# A Nanobody Meets a Phage ABA Sandwich Domain Protein: Swaps and Their Consequences

A tryptophan in a loop is the most distinctive feature of this site. It has a glycine before it and a lysine after it, and it offers a binder both a broad aromatic surface and a polar ring nitrogen. Around it lie greasy side chains, a strand, and a helix rich in acidic residues. The target is the Phage ABA sandwich domain-containing protein from Sinorhizobium terangae, and the binder is a nanobody.

Target sequence: MSIDVLINELKGLKEGDRGVDRKIARQLGWKRHVENRGTNQNGQPIEKVKWIGAEDGKLPLFTDSLDAAFGLVRIVTGFRLGGVSWGNGEFRAVIGEGLYCTGATPAIALCIAAMTAKRGEDQDEE

Starting nanobody sequence: EVQLVESGGGVVQPGGSLRLSCVASRITSRLWIMAWYRQTPGNQRDWLATIYYSGFANYADSVKGRFTVSRDNAKNTVYLQMNSLRPEDTALYYCRDFNNDYWGQGTLVTVSS

Structure prediction before any mutation:
Amino acid sequence: MSIDVLINELKGLKEGDRGVDRKIARQLGWKRHVENRGTNQNGQPIEKVKWIGAEDGKLPLFTDSLDAAFGLVRIVTGFRLGGVSWGNGEFRAVIGEGLYCTGATPAIALCIAAMTAKRGEDQDEE
Amino acid sequence: EVQLVESGGGVVQPGGSLRLSCVASRITSRLWIMAWYRQTPGNQRDWLATIYYSGFANYADSVKGRFTVSRDNAKNTVYLQMNSLRPEDTALYYCRDFNNDYWGQGTLVTVSS
């Protein structure tokens, strides 16, 4: 999935989404791995999901947690100057000299800003 | 096309240290995500560490605290410092350019008494 498709999907979110969190993880080079751990007393499989590439193997709640969204900004930008603001029912984020990115929540706005910054780095011609 | 060359492998006693290098050439864009993997015969490549252009790094639990990844963006080079080596660290070590899905040919590390 292209990063442009992901950015548009993020812009369409109204709340956090674990499917979108998984797509963000893939943009970071992480790989989802499922370990089977037998069955519970109801005969249902017990599975442990591990994200290869993530430090603790866990998928952060990027689109739902402000702390996780800031962690994404750290990974992508190395703590460049930035901010998140709100008004008129909108949330906006900016990183460095980039454009303001609008999202339904502060976490979503930061995710959009982080993915937009990553896209710009992949296309740097200077 | 990107070309990746690993070096620095060798034979070392348990408890020893080695520093691996991965030099990238023929680069047309930034090496956004670089990673180290290792492989033993008959097994899949195991992820060890990832380093982003920003300098941020993640590690597999099996090497956290013993291995350190770093990069010199000006030289297009990624390093893997391996300390407190154990016999189970014996493997062929690869670097990877994730965005272009290129791999180096690997450098062999042997840890034996």
């Amino acid at each position: 999935m292209s990063i442009d498709v992901l950015i548009n999907e993020l812009k369409g979110l109204k709340e956090g989404d674990r499917g979108v969190d998984r797509k963000i993880a893939r943009q970071l080079g992480w790989k989802r791995h499922v370990e089977n751990r037998g069955t519970n007393q109801n005969g249902q499989p017990i599975e442990k999901v591990k994200w290869i590439g993530a430090e603790d193997g866990k998928l952060p709640l990027f689109t739902d947690s402000l702390d996780a969204a800031f962690g994404l900004v750290r990974i992508v930008t190395g703590f460049r100057l930035g901010g998140v603001s709100w008004g008129n029912g909108e949330f906006r984020a900016v990183i460095g000299e980039g454009l303001y990115c609008t999202g339904a929540t502060p976490a979503i706005a930061l995710c959009i800003a982080a993915m937009t910054a990553k896209r710009g780095e992949d296309q740097d011609e200077e | 096309e990107v070309q990746l060359v690993e070096s620095g492998g060798g034979v070392v006693q348990p408890g020893g240290s080695l520093r691996l290098s991965c030099v990238a050439s023929r680069i047309t864009s930034r090496l956004w995500i670089m990673a180290w993997y290792r492989q033993t015969p008959g097994n899949q490549r195991d992820w060890l560490a990832t380093i982003y252009y920003s300098g941020f790094a993640n590690y597999a639990d099996s090497v956290k605290g013993r291995f350190t990844v770093s990069r010199d963006n000006a030289k297009n080079t990624v390093y893997l410092q391996m300390n407190s080596l154990r016999p189970e660290d014996t493997a062929l070590y690869y670097c990877r350019d994730f965005n272009n899905d290129y791999w180096g040919q690997g450098t062999l590390v042997t840890v034996s008494s």

The tryptophan is the target's Trp30, and the acidic helix includes its Glu121, Asp122 and Glu125. Binder residues are numbered sequentially along the chain shown. Structures and binding effects here are all computed; they may be plausible, but none has been measured.

Each mutant below is compared with the baseline, the best design so far. The starting nanobody is the first baseline.

## Arg30 to Pro, Tyr52 to Arg, Tyr59 to Gln

Real talk: is swapping Arg30 to Pro, Tyr52 to Arg and Tyr59 to Gln bad news for predicted binding?

Yes, very bad news: predicted binding drops far below the baseline, which stays as it is. In that baseline, Arg30 in CDR1 forms a salt bridge with the target's Asp124. Tyr52 in CDR2 packs on Leu28 and Ile75, and its side chain hydrogen-bonds to Trp30 and to the backbone of Leu28. Tyr59 only grazes Glu55. The mutant has no reliably modelled pose, so its new contacts are unknown. Arginine at 52 probably suits the greasy Leu28 and Ile75 poorly, but three swaps arrive together and the blame can't be divided.

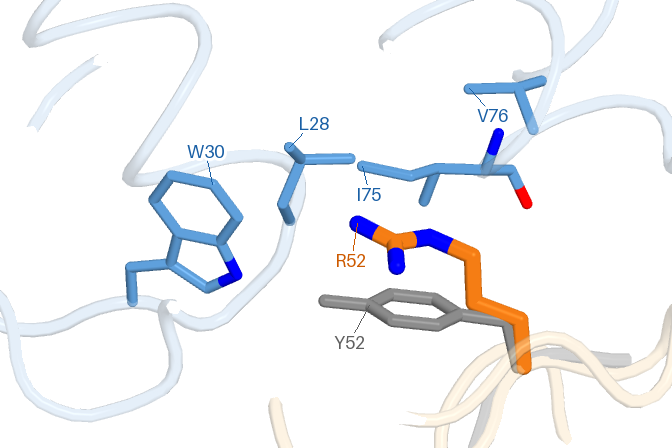
Tyr52 to Arg, with the old side chain in gray, the new one in orange and target residues Leu28, Trp30, Ile75 and Val76 in blue; the mutant is laid onto the earlier design's pose. In every panel, a dashed line is a polar contact in that particular model; the discussion ignores those that don't recur across predictions.

## Tyr53 to Lys, Ser54 to Tyr, Phe56 to Tyr

Evaluate Tyr53 to Lys, Ser54 to Tyr and Phe56 to Tyr, all in CDR2: better binder, worse binder, or equivalent?

Better binder, by prediction, and the mutant becomes the new baseline. Tyr53 has no steady target contact, whereas Lys53 forms a salt bridge with the target's Glu121. Ser54 packs on Thr77 and bonds to the backbone of Ile75; Tyr54 gives up that bond but packs on Thr77, Arg80 and Glu121 and hydrogen-bonds to the last two. Tyr56 keeps the packing of Phe56 on Arg74 and Ile75. Positive lysine beside negative glutamate is a likely help, though the predicted gain belongs to the set.

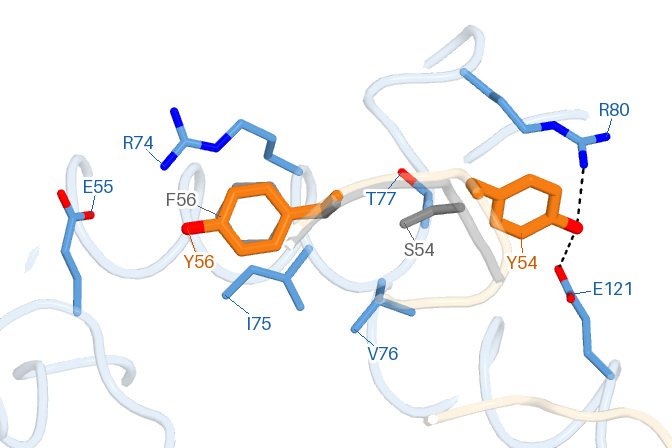
Ser54 to Tyr and Phe56 to Tyr, near target residues Glu55, Arg74, Ile75, Val76, Thr77, Arg80 and Glu121.

## Tyr54 to Thr

Determine whether the Tyr54 to Thr mutant retains, exceeds, or falls short of the baseline's predicted binding.

It falls short, so the baseline keeps Tyr54. Thr54 bonds to the backbone of the target's Ile75 and packs on Val76, Thr77 and Gly78, but loses every contact with Arg80 and Glu121. The smaller side chain probably can't span the same ground. Elsewhere, the binder's Asp61 now lies close to the target's Asp56, an unhelpful pairing of like charges.

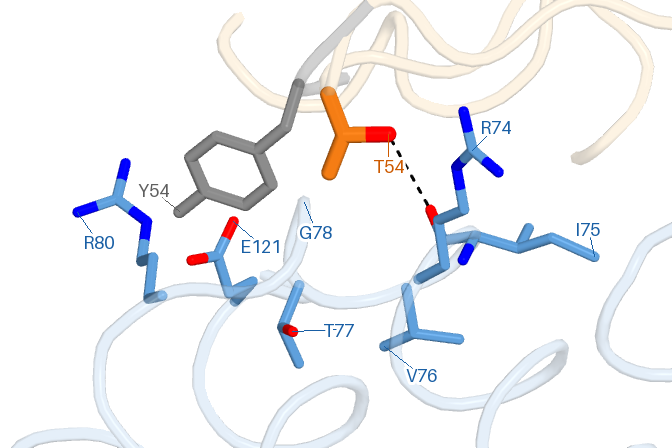
Tyr54 to Thr, near target residues Arg74, Ile75, Val76, Thr77, Gly78, Arg80 and Glu121.

## Ile33 to Val, Tyr52 to Trp, Lys53 to Asn

Is the mutant with Ile33 to Val, Tyr52 to Trp and Lys53 to Asn worth synthesizing if the goal is a stronger predicted grip on the target?

No, it is predicted to bind far worse, and the baseline is unchanged. There, Ile33 in CDR1 packs on the target's Leu28, Tyr52 makes its contacts with Leu28, Trp30 and Ile75, and Lys53 holds its salt bridge with Glu121. The model can't settle on a pose for the mutant. Asparagine has no charge and so can't replace that salt bridge, which may contribute, but nothing here separates the three swaps.

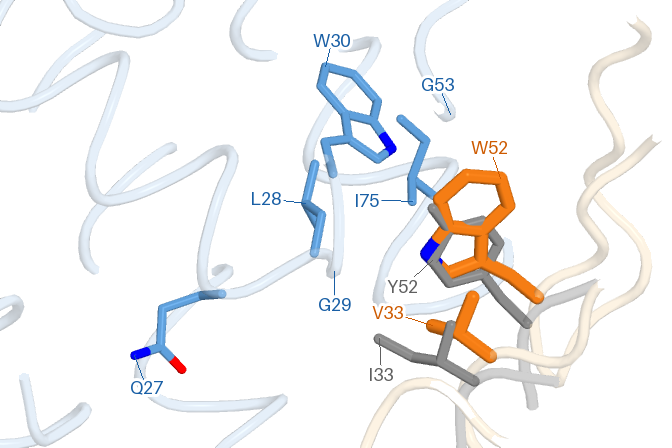
Tyr52 to Trp and Ile33 to Val, near target residues Gln27, Leu28, Gly29, Trp30, Gly53 and Ile75.

## Arg30 to Lys

If it isn't too much trouble, could you say whether Arg30 to Lys is likely to hurt the interaction with the target?

No, predicted binding stays about the same, and the baseline keeps its arginine. Arg30 now forms a salt bridge with the target's Asp122, bonds to the backbone of Glu121 and packs on both residues. Lys30 lets all of that go and merely skims Glu125, while Asp61 again sits near the target's Asp56. Since so much contact disappears at no evident cost, Arg30's contacts probably add little overall.

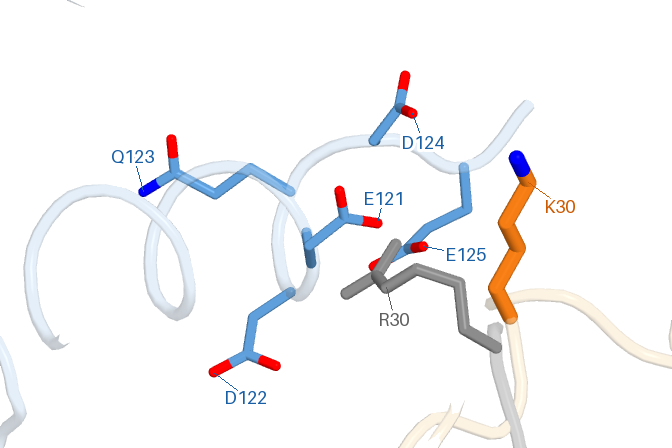
Arg30 to Lys, near target residues Glu121, Asp122, Gln123, Asp124 and Glu125.

## Arg30 to Glu

Does Arg30 to Glu make this nanobody a weaker predicted binder of the target?

No, predicted binding is essentially unchanged, and the baseline stands. Glu30 has no steady contact with the target, so the salt bridge with Asp122 and the contacts with Glu121 are gone. Reversing the charge next to an acidic helix might be expected to hurt. That it doesn't suggests the new side chain stays clear of the helix.

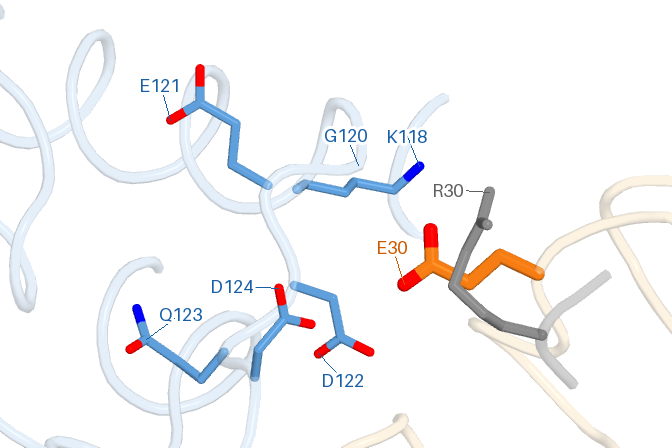
Arg30 to Glu, near target residues Lys118, Gly120, Glu121, Asp122, Gln123 and Asp124.

## Tyr54 to Gln

Real talk: is Tyr54 to Gln bad news for predicted binding?

Yes, predicted binding suffers heavily, and the baseline holds on to Tyr54. Gln54 still packs on the target's Thr77 and hydrogen-bonds to Glu121, but it loses its packing on Glu121 and all contact with Arg80. Glutamine has no aromatic ring to spread over these neighbors. Even so, the contacts don't explain the size of the fall: Thr54 loses both Arg80 and Glu121 entirely and drops less.

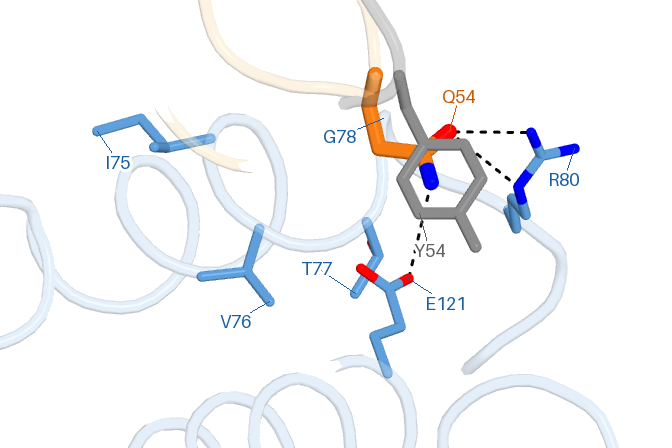
Tyr54 to Gln, near target residues Ile75, Val76, Thr77, Gly78, Arg80 and Glu121.

## Thr28 to Asn, Trp32 to Tyr, Tyr56 to Phe

Evaluate Thr28 to Asn, Trp32 to Tyr and Tyr56 to Phe: better binder, worse binder, or equivalent?

Roughly equivalent, according to the predictions, so the baseline is kept. Thr28 touches nothing steadily, and Asn28 only brushes the target's Glu126. Trp32, in CDR1, packs on Val76, Lys118 and Glu121; Tyr32 does the same and adds a side-chain bond to the backbone of Val76. Phe56 keeps the packing on Arg74 and Ile75, and Lys53 gains packing on Glu121. Both main swaps exchange one aromatic for another, which probably explains the calm, though small effects could be canceling out.

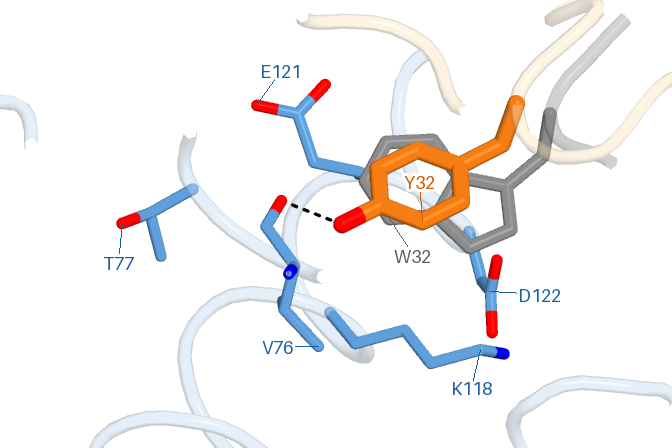
Trp32 to Tyr, near target residues Val76, Thr77, Lys118, Glu121 and Asp122.

## Ile33 to Ala

Determine whether the Ile33 to Ala mutant retains, exceeds, or falls short of the baseline's predicted binding.

It exceeds it, and Ala33 joins the baseline. Ile33 packs on the target's Leu28, while Ala33 has no steady contact of its own. Instead the neighboring Trp32 now packs on Leu28. The smaller side chain may simply leave room for the tryptophan. The predicted gain comes despite two apparent costs: Tyr54 loses its hydrogen bond to Arg80, and Asp61 lies near the target's Asp56.

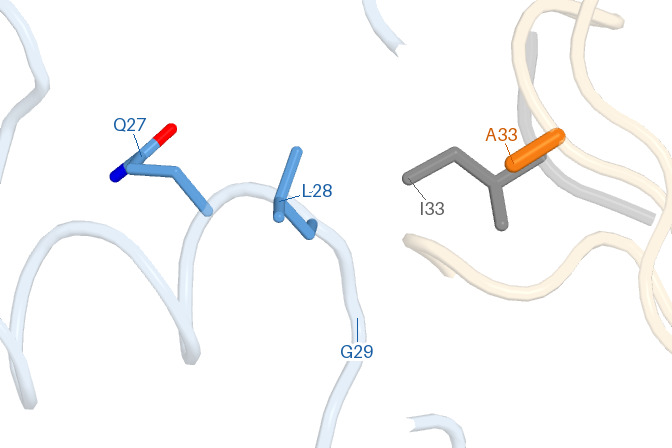
Ile33 to Ala, near target residues Gln27, Leu28 and Gly29.

## Arg30 to Tyr, Trp32 to Glu, Tyr52 to Ser

Is the mutant with Arg30 to Tyr, Trp32 to Glu and Tyr52 to Ser worth synthesizing if the goal is better predicted binding?

No, it is expected to bind far worse, and the baseline remains. In it, Arg30 packs on the target's Glu125, and Trp32 covers Leu28, Val76, Lys118 and Glu121. Tyr52 packs on Ile75 and bonds through its side chain to Trp30 and the backbone of Leu28. No dependable pose emerges for the mutant. Two aromatic surfaces vanish at once, a likely part of the trouble, but the share of each swap is unknown.

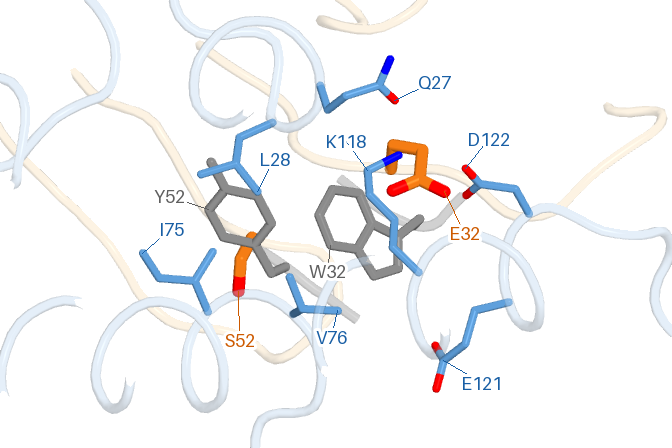
Trp32 to Glu and Tyr52 to Ser, near target residues Gln27, Leu28, Ile75, Val76, Lys118, Glu121 and Asp122.

## Tyr52 to Lys

If it isn't too much trouble, could you say whether Tyr52 to Lys is likely to hurt the interaction with the target?

Yes, it likely hurts it badly, and the baseline keeps Tyr52. This swap is made alone, so the large predicted loss belongs to position 52. The tyrosine's packing on the target's Ile75 and its bonds to Trp30 and the Leu28 backbone have no modelled replacement, because the mutant can't be placed with confidence. Lysine brings a charge and no aromatic ring, probably a poor match for Ile75.

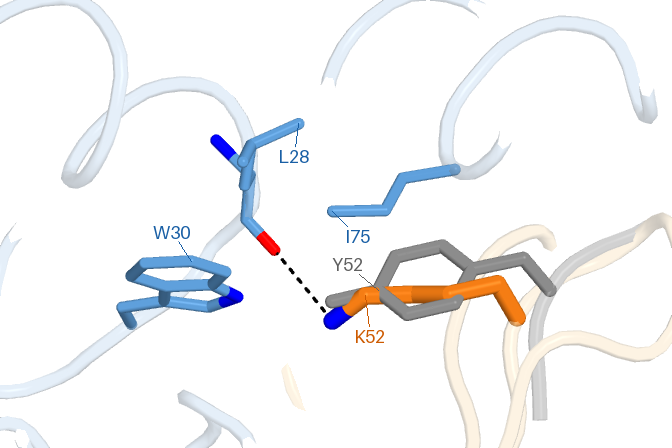
Tyr52 to Lys, near target residues Leu28, Trp30 and Ile75.

## Tyr56 to Asp

Does Tyr56 to Asp make this nanobody a weaker predicted binder of the target?

No, predicted binding is about the same, and the baseline doesn't change. Asp56 of the binder still packs on the target's Arg74 and Ile75, and adds a salt bridge with Arg74. Tyr54 also gains packing on Val76 and Gly78, and the backbone of Tyr59 bonds to Glu55. Opposite charges suit each other here, but losing the aromatic ring may offset the benefit.

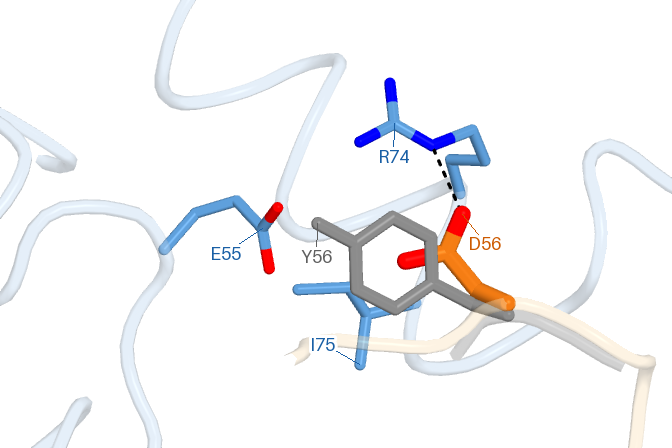
Tyr56 to Asp, near target residues Glu55, Arg74 and Ile75.

## Arg30 to Ala, Tyr56 to Arg, Phe98 to His

Real talk: is the trio of Arg30 to Ala, Tyr56 to Arg and Phe98 to His bad news for predicted binding?

Yes, predicted binding falls steeply, and the baseline stays put. Ala30 still packs on the target's Glu125. Arg56 still packs on Arg74 and Ile75, but now sets like charges side by side at Arg74, a plausible source of repulsion. In CDR3, Phe98 packs on Gly29; His98 keeps that, packs on Lys31 too, and bonds to the backbone of Gly29. Elsewhere, Trp32 loses its packing on Glu121 and Tyr52 its bond to the Leu28 backbone. The loss can't be pinned on one swap.

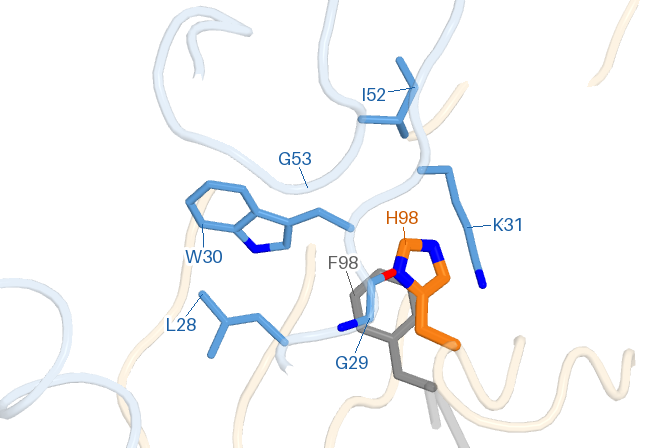
Phe98 to His, near target residues Leu28, Gly29, Trp30, Lys31, Ile52 and Gly53.

## Asn99 to Tyr

Evaluate Asn99 to Tyr, in CDR3: better binder, worse binder, or equivalent?

Equivalent, or close to it, in the predictions, so Asn99 stays in the baseline. Asn99 lightly touches the target's Gln27, Leu28, Gly29 and Lys118. Tyr99 packs on Gln27 and Lys118 and hydrogen-bonds to both, while Phe98 gains packing on Gly53. On paper that looks like progress, and the contacts don't show why it brings no predicted gain.

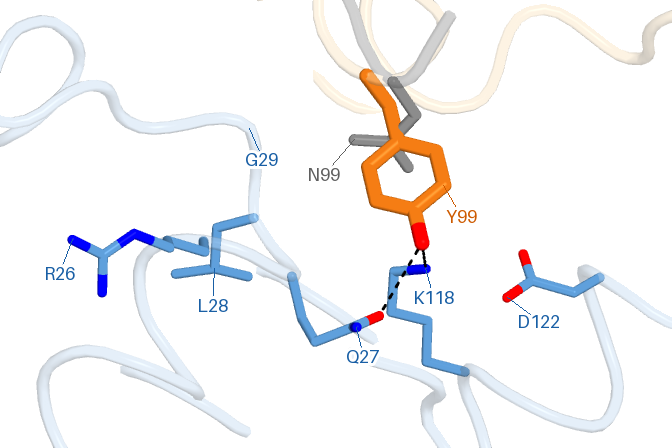
Asn99 to Tyr, near target residues Arg26, Gln27, Leu28, Gly29, Lys118 and Asp122.

## Tyr54 to Ser, Asn58 to Gln, Asn99 to Val

Determine whether the mutant with Tyr54 to Ser, Asn58 to Gln and Asn99 to Val retains, exceeds, or falls short of the baseline's predicted binding.

It exceeds it and becomes the new baseline. Tyr54 gives up its contacts with the target's Arg80 and Glu121; Ser54 packs on Thr77 and bonds to the Ile75 backbone. Asn58 bonds to the backbone of Gly53 and packs on Glu55, whereas Gln58 drops the bond and packs on Glu55 and Ile75. Val99 touches its surroundings as lightly as Asn99. Trp32 gains a hydrogen bond to Glu121, and the backbones of Tyr59 and Phe98 bond to Glu55 and Lys31. Against that, Lys53 loses its salt bridge and Tyr52 its bond to the Leu28 backbone. Glutamine's extra length may help it reach Ile75, but the predicted improvement belongs to the trio.

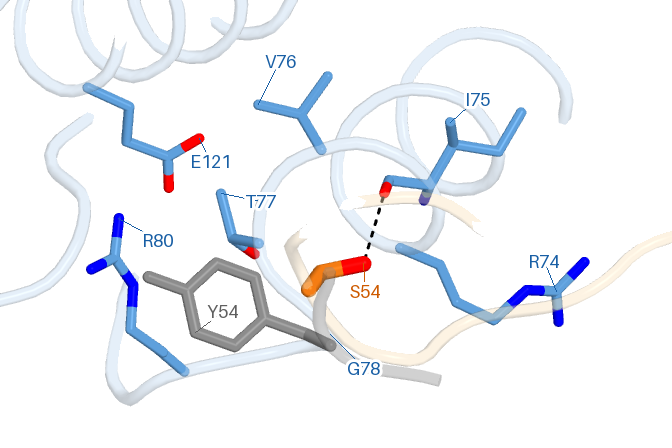
Tyr54 to Ser, near target residues Arg74, Ile75, Val76, Thr77, Gly78, Arg80 and Glu121.

## Tyr52 to Phe

Is the Tyr52 to Phe mutant worth synthesizing if the goal is a gain in predicted binding?

No, it is predicted to bind far worse, and the baseline keeps its tyrosine. Tyr52 packs on the target's Ile75 and hydrogen-bonds to Trp30. Phenylalanine keeps the ring and lacks only the hydroxyl, yet the mutant has no trustworthy pose. The hydroxyl, and with it the bond to Trp30, therefore seems to matter a great deal.

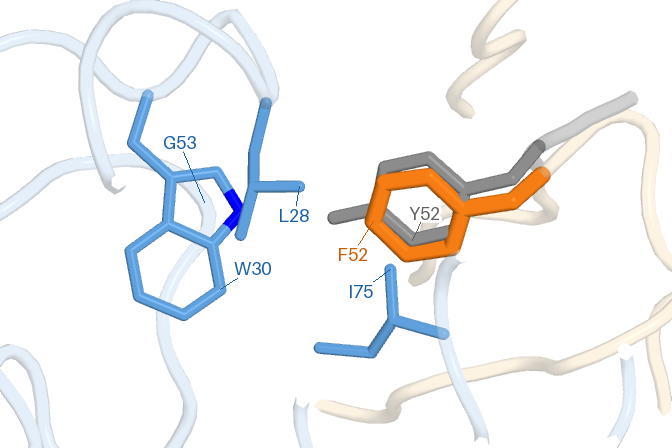
Tyr52 to Phe, near target residues Leu28, Trp30, Gly53 and Ile75.

## Ser29 to Thr, Trp32 to Phe, Tyr56 to Asn

If it isn't too much trouble, could you say whether Ser29 to Thr, Trp32 to Phe and Tyr56 to Asn are likely to hurt the interaction with the target?

Yes, together they likely hurt it, and the baseline is retained. Ser29 packs on the target's Glu125, while Thr29 makes only passing contact with Glu121, Asp124 and Glu125. Phe32 still packs on Leu28, Val76 and Lys118 but loses the hydrogen bond to Glu121, which its side chain can't make. Asn56 keeps the packing on Arg74 and Ile75. That lost bond is a reasonable suspect, not a proven one.

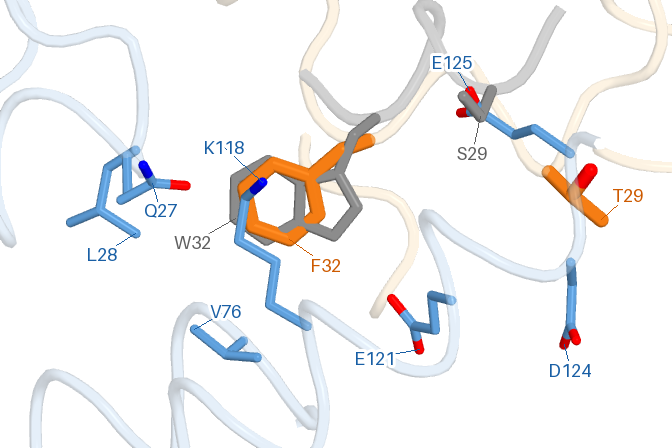
Trp32 to Phe and Ser29 to Thr, near target residues Gln27, Leu28, Val76, Lys118, Glu121, Asp124 and Glu125.

## The Best Design

The best design overall is the mutant that brought in Ser54, Gln58 and Val99. It is predicted to bind far better than the starting nanobody, from which it differs by Ala33, Lys53, Tyr56, Gln58 and Val99; position 54 is back to its original serine.

Final nanobody sequence: EVQLVESGGGVVQPGGSLRLSCVASRITSRLWAMAWYRQTPGNQRDWLATIYKSGYAQYADSVKGRFTVSRDNAKNTVYLQMNSLRPEDTALYYCRDFVNDYWGQGTLVTVSS

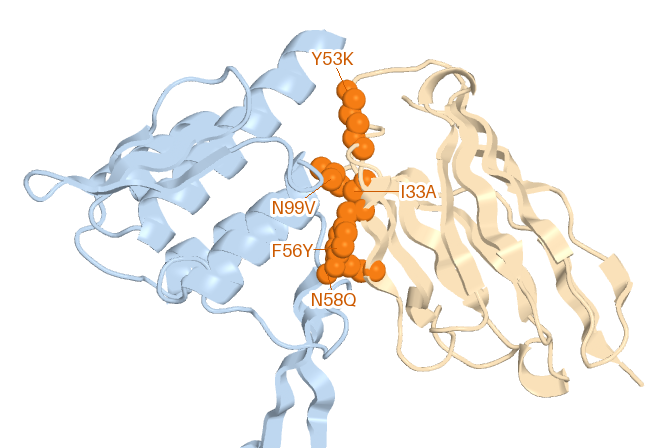
The whole final complex, with the target in pale blue, the nanobody in pale orange and the side chains that differ from the start as orange spheres.

## What This Target Wants from a Binder

The predictions favor, above all, a tyrosine at position 52, with a ring for the target's Ile75 and a hydroxyl for Trp30. Lysine and phenylalanine each fail there alone, and arginine, tryptophan and serine appear only in mutants that fail.

Position 32 favors a large aromatic over Leu28, Val76 and Lys118, preferably one that can also hydrogen-bond. Tryptophan serves best so far, and tyrosine appears in a mutant that holds level. Beside it, position 33 favors small alanine.

Near the acidic helix, a lysine at 53 looks useful; in the final model it pairs with Glu125. Position 30 matters less, since lysine and glutamate both leave predicted binding unchanged.

Position 54 depends on its surroundings. Replacing tyrosine with threonine or glutamine alone hurts in the predictions, yet serine succeeds alongside Gln58 and Val99. Position 56 tolerates aromatics and aspartate over Arg74 and Ile75, but a positive charge beside Arg74 is best avoided, with the caution that arginine was tried only in company.

In CDR3, Phe98 covers the loop around Trp30 and is worth keeping, though histidine was never tested alone. At 99, extra contacts bring no predicted gain. The framework's Trp47, on Ile52 and Gly53, and Lys64, paired with Glu55, are untested but sensible to preserve.

The broader lesson is that counting contacts is not enough: the predictions favor a well-fitted aromatic core, with charges placed opposite their partners.